# A nanobody against a Lachnospiraceae XRE family regulator

The surface covered by this nanobody was a mostly helical patch on an XRE family transcriptional regulator from Lachnospiraceae, where a tryptophan lay among charged and polar side chains. Every structure and outcome below was predicted by computer, and none was tested experimentally.

Target sequence: MAMPSHLWVNGLWERINDEIWKQNKTKAGIAERCGFERKLLNGDCNISLTNLAKLCKELNVSADYLLFGK

Starting nanobody: EVQLLESGGGLVQPGGSLRLSCAASGRTSSIYTIGWFRQAPGKGREFVATINWSRGYTYYGDSVKGRFTISRDNSKNTAYLQMNSLRAEDTAVYYCAADTDDDTAVTSLEGYDYWGQGTQVTVSS

Predicted complex (target, then binder):
């Protein structure tokens, strides 16, 4: 991957996917409830602030956790 | 194509323990989740426990939480179900199942694409 680490949030999509699994949820269901396309959850691009906020509320986790693992 | 082979079933007295094994073969790199389900006579298949293959997270059915432990050994492509404090109600055929799709709720039968043949567990005195 040629993208520098400061342009990519390391671990973001892994933590999102971990929470989806742990909460017995589906990506299709999350996309429907949050009002964004299912393909966003493929995790191959950056996420908007609005969509990050929706995921924090949907998964009941903090942005600190998703962004930084805290 | 994933093949699953259960072993370790048998006859045990109430309060006893058994350890089930689920050996996976074939395209094991495609496995996202391994789960255990059980079917008592005349009943549908009930979710027992599941494990995220790469991350090791686990999820348990309410009836077995605290008594059963699911684990995996990735070097042997094998999942285990340690069953302690067994009760007559645990009598069933136990099936392991593999999910190769990352868009499935982990307790849903419909999300598991590959199934073993089952192993009988009988708890009786």
């Amino acid at each position: 991957m040629a993208m520098p680490s400061h342009l990519w949030v390391n671990g973001l999509w892994e933590r999102i996917n971990d929470e989806i699994w742990k909460q017995n949820k589906t990506k299709a269901g999350i996309a429907e409830r949050c009002g964004f396309e299912r393909k966003l959850l493929n995790g191959d691009c950056n996420i908007s602030l609005t969509n990050l906020a929706k995921l924090c509320k949907e998964l009941n986790v903090s942005a600190d956790y998703l962004l930084f693992g805290k | 194509e994933v093949q699953l082979l259960e072993s370790g079933g048998g006859l045990v007295q109430p309060g006893g323990s058994l350890r089930l094994s689920c050996a996976a073969s074939g395209r094991t790199s495609s496995i996202y989740t391994i789960g255990w389900f059980r079917q008592a006579p005349g009943k549908g298949r009930e979710f027992v426990a599941t494990i995220n293959w790469s991350r090791g997270y686990t999820y348990y059915g309410d009836s077995v939480k605290g008594r059963f432990t699911i684990s995996r050994d990735n070097s042997k492509n094998t999942a285990y179900l340690q069953m302690n404090s067994l009760r007559a109600e645990d009598t069933a055929v136990y099936y392991c199942a593999a999910d190769t799709d990352d868009d499935t709720a982990v307790t849903s039968l419909e999300g598991y694409d590959y199934w073993g043949q089952g192993t009988q567990v009988t708890v009786s005195s």

Numbering runs sequentially along each chain, not by an antibody scheme.

At the start, the target's Trp21 was surrounded by all three binding loops: Thr33 of CDR1, Thr50, Asn52, Tyr57 and Tyr59 of CDR2, and Val106 of CDR3. The binder's Arg55, Asp102 and Asp103 formed salt bridges with the target's Asp18, Lys27 and Arg38, respectively, while Val106 and Thr107 hydrogen-bonded to the target's Asn24.

Each design mutated the baseline, meaning the best binder so far. Mutated residues always belonged to the binder, and their contact partners to the target.

## The loops around the target's Trp21

Design 1 combined Y32F and D102L. Tyr32 in CDR1 had no consistent contact, and Asp102 in CDR3 paired with Lys27. The modelled interface was essentially unchanged, so the baseline stayed. Phe32 reached Asn17, while Leu102 lay against Asn17, Trp21 and Lys27 and made a backbone hydrogen bond with the lysine. Several CDR2 contacts also shifted. The new packing may have offset the lost salt bridge.

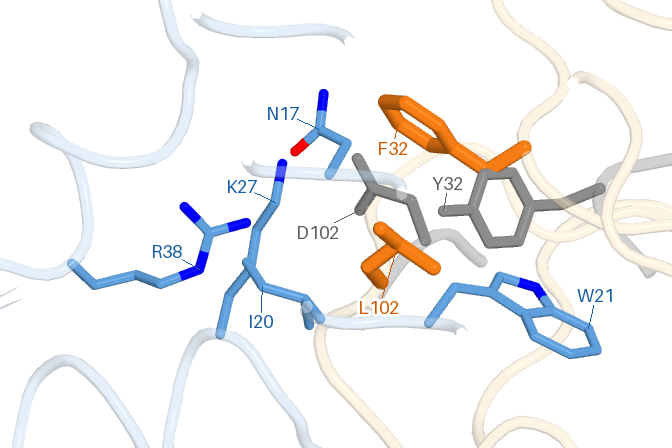
Y32F and D102L near the target's Asn17, Trp21 and Lys27, with old side chains gray, new ones orange and target residues blue. In every panel, a dashed line is a polar contact in that particular model; the text follows the consensus of the predictions, so the two can differ.

Design 2 carried R55E, Y57W and V106I. Arg55 had paired with Asp18, Tyr57 had touched Asp18, Trp21 and Lys22, and Val106 had touched Trp21 and Asn24. The modelled interface deteriorated sharply, and the binder could not be placed reliably. Repulsion between Glu55 and the target's Asp18 was plausible, although the bulkier Trp57 could also have contributed.

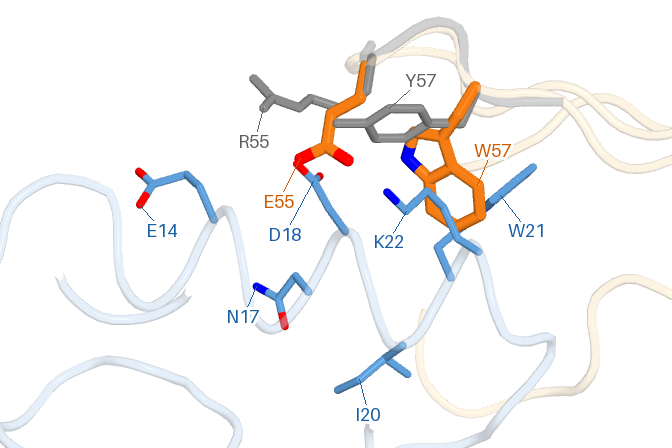
R55E and Y57W, overlaid on the earlier pose, near the target's Asp18, Trp21 and Lys22.

In design 3, A105Q and V106Y enlarged two CDR3 residues that rested on Asn24, the valine also touching Trp21. The modelled interface deteriorated, leaving no dependable pose. A tyrosine may have been too large for the valine's space.

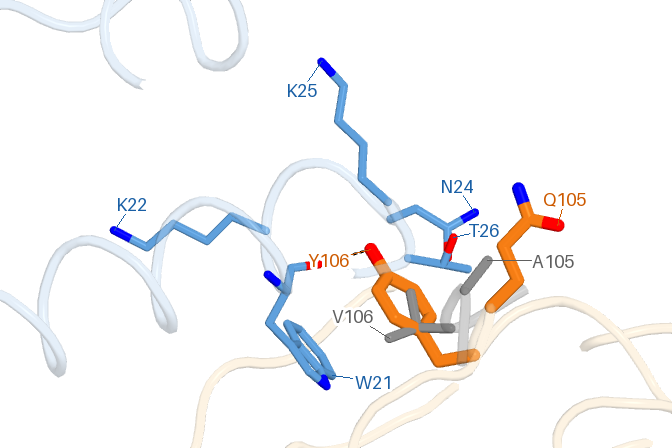
A105Q and V106Y near the target's Trp21 and Asn24.

Design 4 removed two hydroxyls through Y57F and Y59F. Tyr57 had hydrogen-bonded to Asp18, and Tyr59 had lain against Trp21 and Asn24. The modelled interface improved, and this became the baseline. Both rings kept their packing partners, although the hydrogen bond disappeared, as did Ala105's packing against Asn24. The rings apparently mattered more than the hydroxyls, which can be costly to bury.

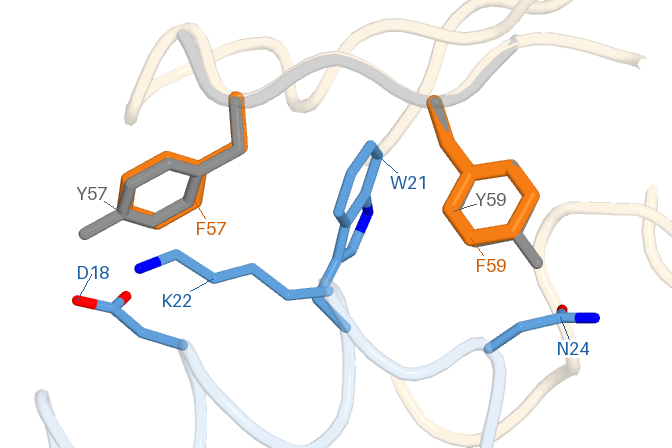
Y57F and Y59F beside the target's Asp18, Trp21, Lys22 and Asn24.

Design 5 introduced T33F, N52S and T58L. Thr33 had hydrogen-bonded to Trp21, Asn52 had rested against it, and Thr58 had only grazed it. A large deterioration of the modelled interface followed, with no reliable placement. Phenylalanine lacks threonine's hydroxyl and may have crowded the tryptophan, while serine offered less packing surface.

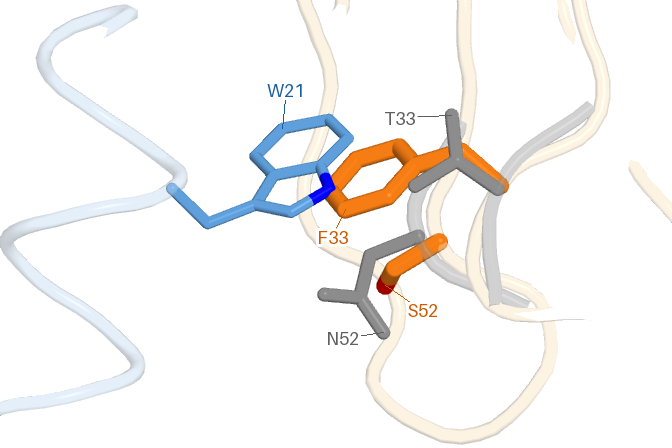
T33F and N52S, overlaid on the earlier pose, around the target's Trp21.

## Contacts with the target's Asn24 and neighbouring helix

Design 6 made A105R, V106I and T107D in CDR3. Ala105 had brushed Asn24, Lys25 and Thr26, Val106 had contacted Trp21 and Asn24, and Thr107 had packed against and hydrogen-bonded to Asn24. The modelled interface improved, and all three mutations were carried forward. Arg105 now leaned on Asn24, Ile106 kept the valine's contacts, and Asp107 retained a hydrogen bond to Asn24. Fuller packing may have helped, but no single mutation could be credited.

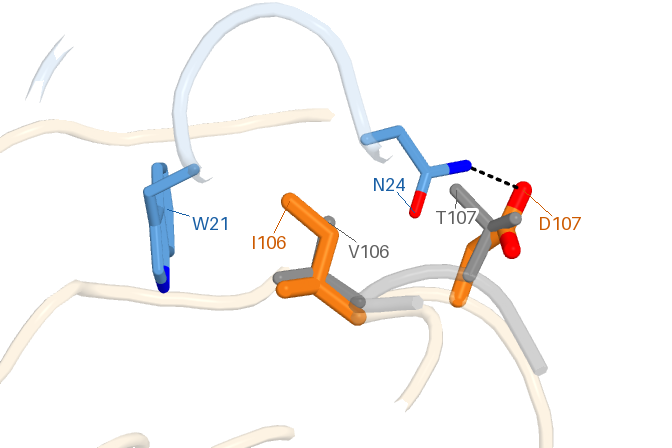
V106I and T107D beside the target's Trp21 and Asn24.

Design 7 combined T33V, F57G and D107I. Thr33 and Asp107 had hydrogen-bonded to Trp21 and Asn24, respectively, and Phe57 had covered Asp18, Trp21 and Lys22. The modelled interface deteriorated greatly, and the pose became uncertain. Losing a ring and two hydrogen-bonding side chains probably removed too much support.

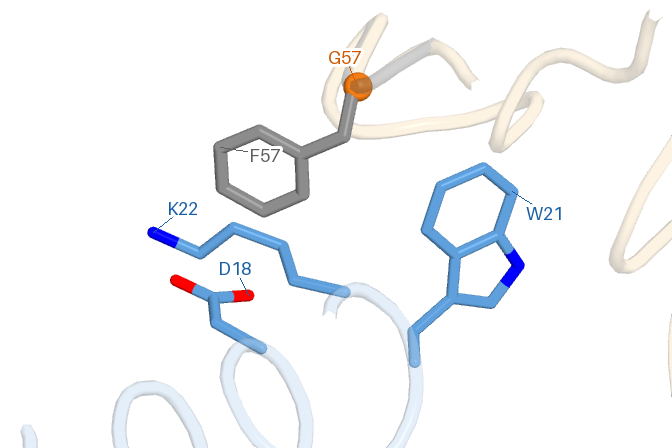
F57G, overlaid on the earlier pose, opposite the target's Asp18, Trp21 and Lys22.

In design 8, F57I and D107Y replaced that same ring on the helix and the hydrogen-bond partner of Asn24. The modelled interface deteriorated severely, without a trustworthy pose. Branched isoleucine may have substituted poorly for a flat ring, or tyrosine may have crowded Asn24.

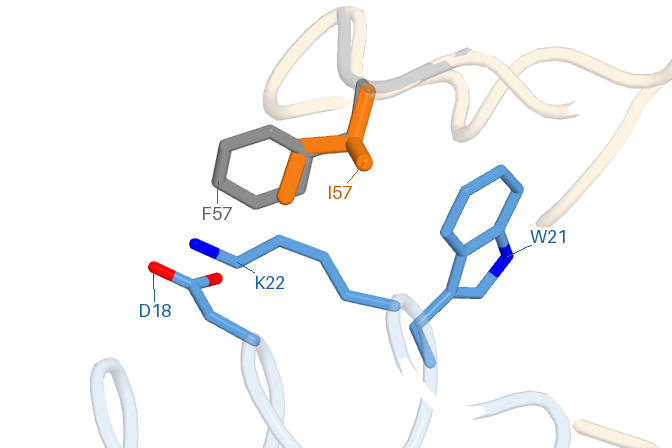
F57I, overlaid on the earlier pose, near the target's Asp18, Trp21 and Lys22.

Design 9 carried Y32N, F57L and D107S. In this baseline Tyr32 touched Trp21, as did Phe57, while Asp107 bonded to Asn24. The modelled interface deteriorated markedly. Asn32 had no lasting contact, although Leu57 kept the ring's partners and Ser107 still hydrogen-bonded to Asn24. The loss of two aromatic surfaces around Trp21 was a likely cause.

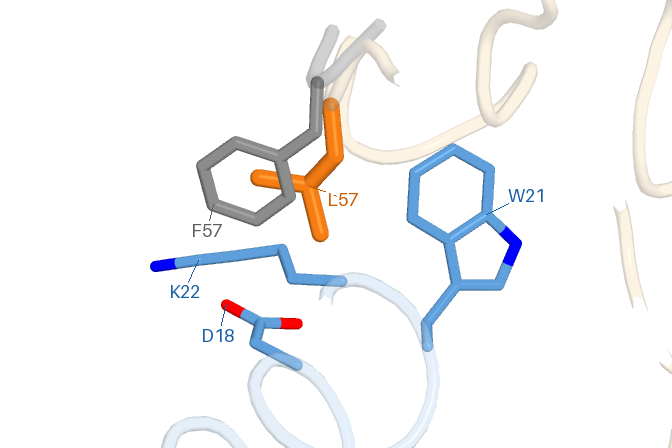
F57L beside the target's Asp18, Trp21 and Lys22.

Design 10 applied N52T and F57W to two CDR2 residues lying against Trp21. The modelled interface deteriorated steeply, and no pose was convincing. Tryptophan, though aromatic, may have been too large, or branching at position 52 may have disturbed the fit.

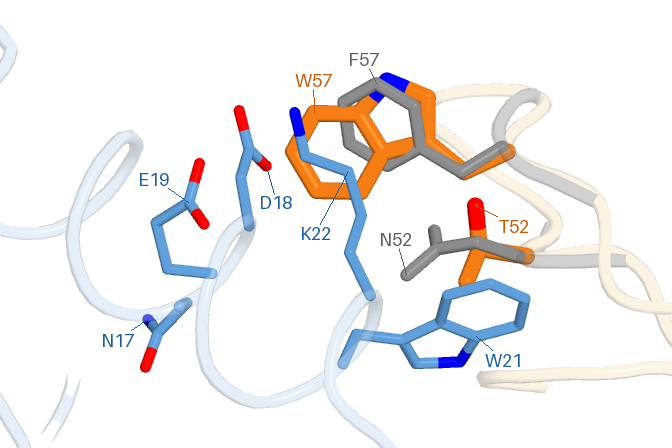
N52T and F57W, overlaid on the earlier pose, near the target's Asp18, Trp21 and Lys22.

With T50I and R55Q, design 11 altered a contact with Trp21 and the salt bridge to Asp18. The modelled interface deteriorated heavily, leaving the binder's position unresolved. Neutral glutamine could not form a salt bridge, and isoleucine may have crowded the tryptophan.

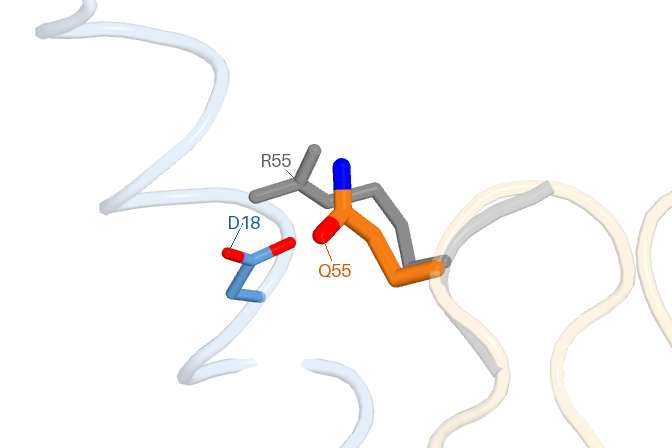
R55Q, overlaid on the earlier pose, opposite the target's Asp18.

## CDR3 and the binder's position 59

Design 12 introduced T104N and R105I. Thr104 had skimmed Lys25 and Thr26, and Arg105 had rested on Asn24. The modelled interface deteriorated greatly, with no reliable pose to explain why. Since both alanine and arginine had been accommodated at 105, isoleucine's branching near the backbone may have distorted the loop.

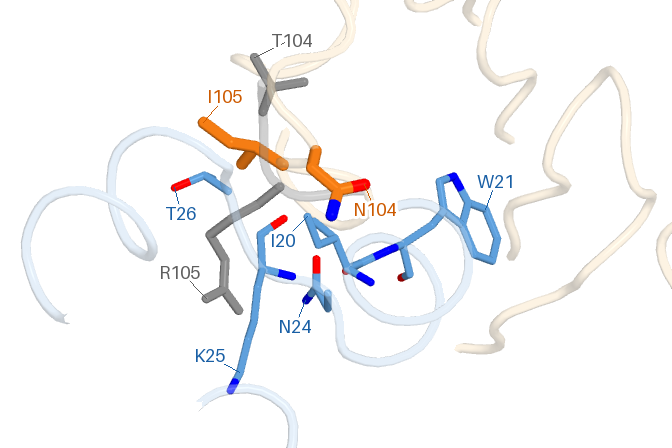
T104N and R105I, overlaid on the earlier pose, near the target's Asn24, Lys25 and Thr26.

Design 13 paired D102T with T104M. Asp102 by then formed salt bridges with both Lys27 and Arg38, while Thr104 lightly touched Lys25 and Thr26. The modelled interface improved, giving a new baseline. Thr102 made no consistent contact and Met104 only grazed Thr26, but the binder's Asp103 gained packing against Thr26. The loop may have settled better, although the contacts did not fully explain the gain.

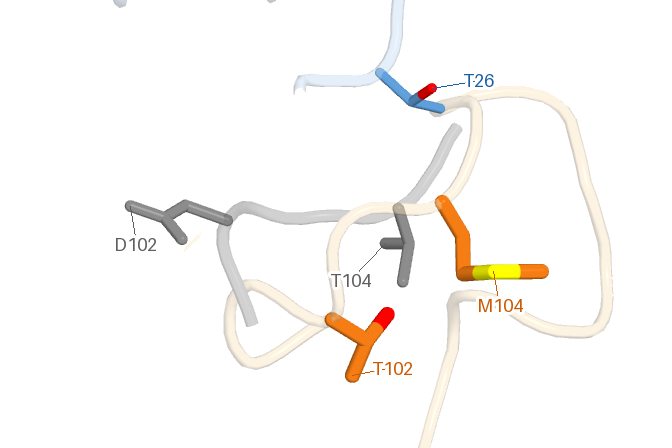
D102T and T104M near the target's Thr26, with the old binder overlaid on the new pose.

In design 14, D99M, L109I and E110S changed three CDR3 residues without stable target contacts. The modelled interface held about level, and the mutations were not kept. The replacements also made no stable contact, which probably explained the indifference, though Asp103 lost its packing against Thr26.

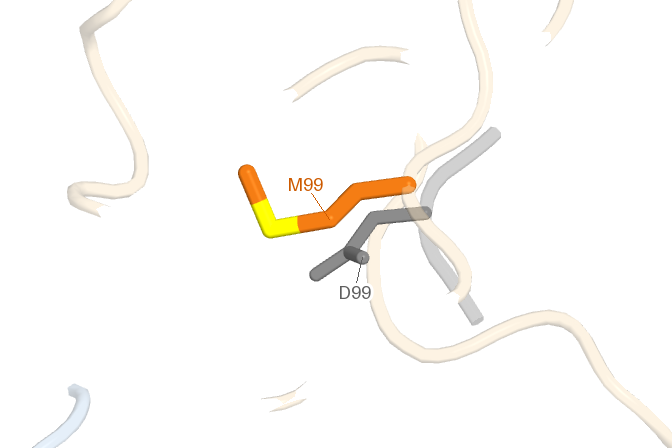
D99M, with no target residue close enough to be drawn.

Design 15 made the reversions F59Y and T102D. Phe59 had touched Trp21 and Asn24, whereas Thr102 had no regular partner. The modelled interface deteriorated sharply. Tyr59 added a hydrogen bond to Asn24 and Asp102 regained both salt bridges, but Asp103 lost its packing against Thr26 and Lys27 and its bond to the Lys27 backbone. The adjacent aspartates may have competed for one basic patch.

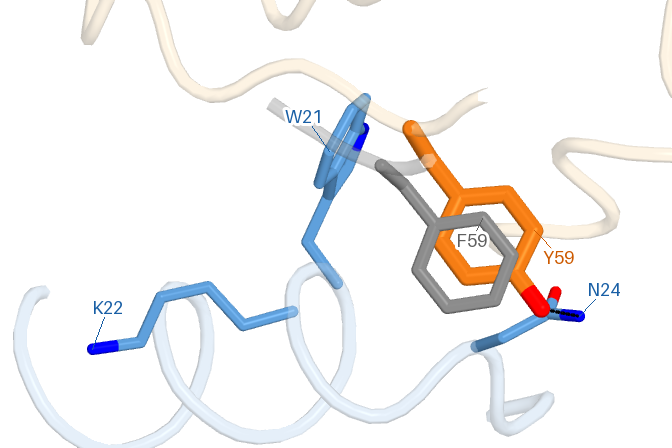
F59Y beside the target's Trp21, Lys22 and Asn24.

Design 16 repeated F59Y and T102D and added M104A, shortening a residue that had grazed Thr26. The modelled interface deteriorated. Tyr59 kept the ring's packing, Asp102 paired with Lys27, and Ala104 still brushed Thr26, while Asp103 again lost packing against Thr26 and Lys27. The setback was smaller than in design 15, suggesting that methionine's bulk was not essential.

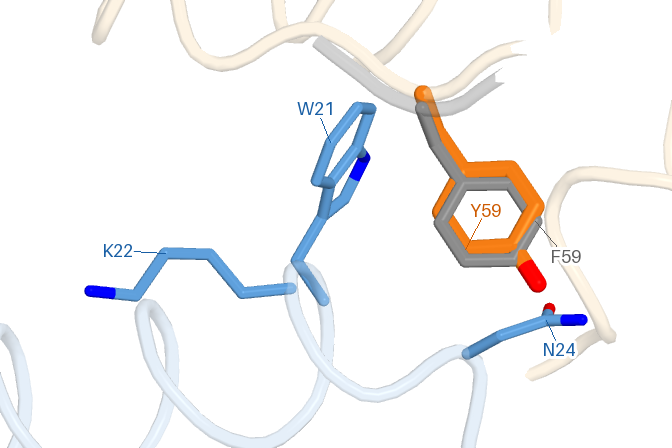
F59Y near the target's Trp21, Lys22 and Asn24.

## The whole interface

Design 13 was the best overall, carrying Y57F, Y59F, D102T, T104M, A105R, V106I and T107D. Its interface was predicted with confidence and was greatly improved over the start.

Final nanobody: EVQLLESGGGLVQPGGSLRLSCAASGRTSSIYTIGWFRQAPGKGREFVATINWSRGFTFYGDSVKGRFTISRDNSKNTAYLQMNSLRAEDTAVYYCAADTDTDMRIDSLEGYDYWGQGTQVTVSS

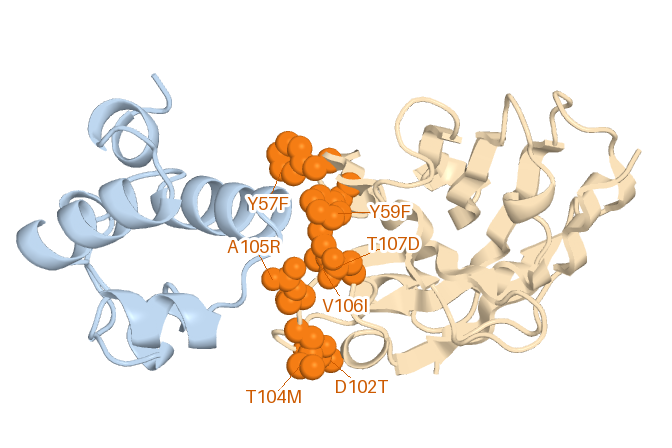
The final complex, with the target pale blue, the binder pale orange and side chains that differ from the start as orange spheres.

The predictions favored a close-fitting collar around the target's Trp21: phenylalanines at binder positions 57 and 59, a branched aliphatic residue at 106, and the original Tyr32, Thr33, Thr50 and Asn52. Around it, they favored Arg55 opposite the target's Asp18, and packing from Arg105 with a hydrogen bond from Asp107 at the target's Asn24. At the target's Lys27 and Arg38, they favored Asp103 with a neutral neighbour at 102, even at the price of salt bridges.

Because mutations came in groups, the warnings were tentative. The predictions disfavored designs that removed or enlarged the ring at 57, lost the positive charge at 55, put large rings at 33 or 106, or placed bulky hydrophobic residues at 107.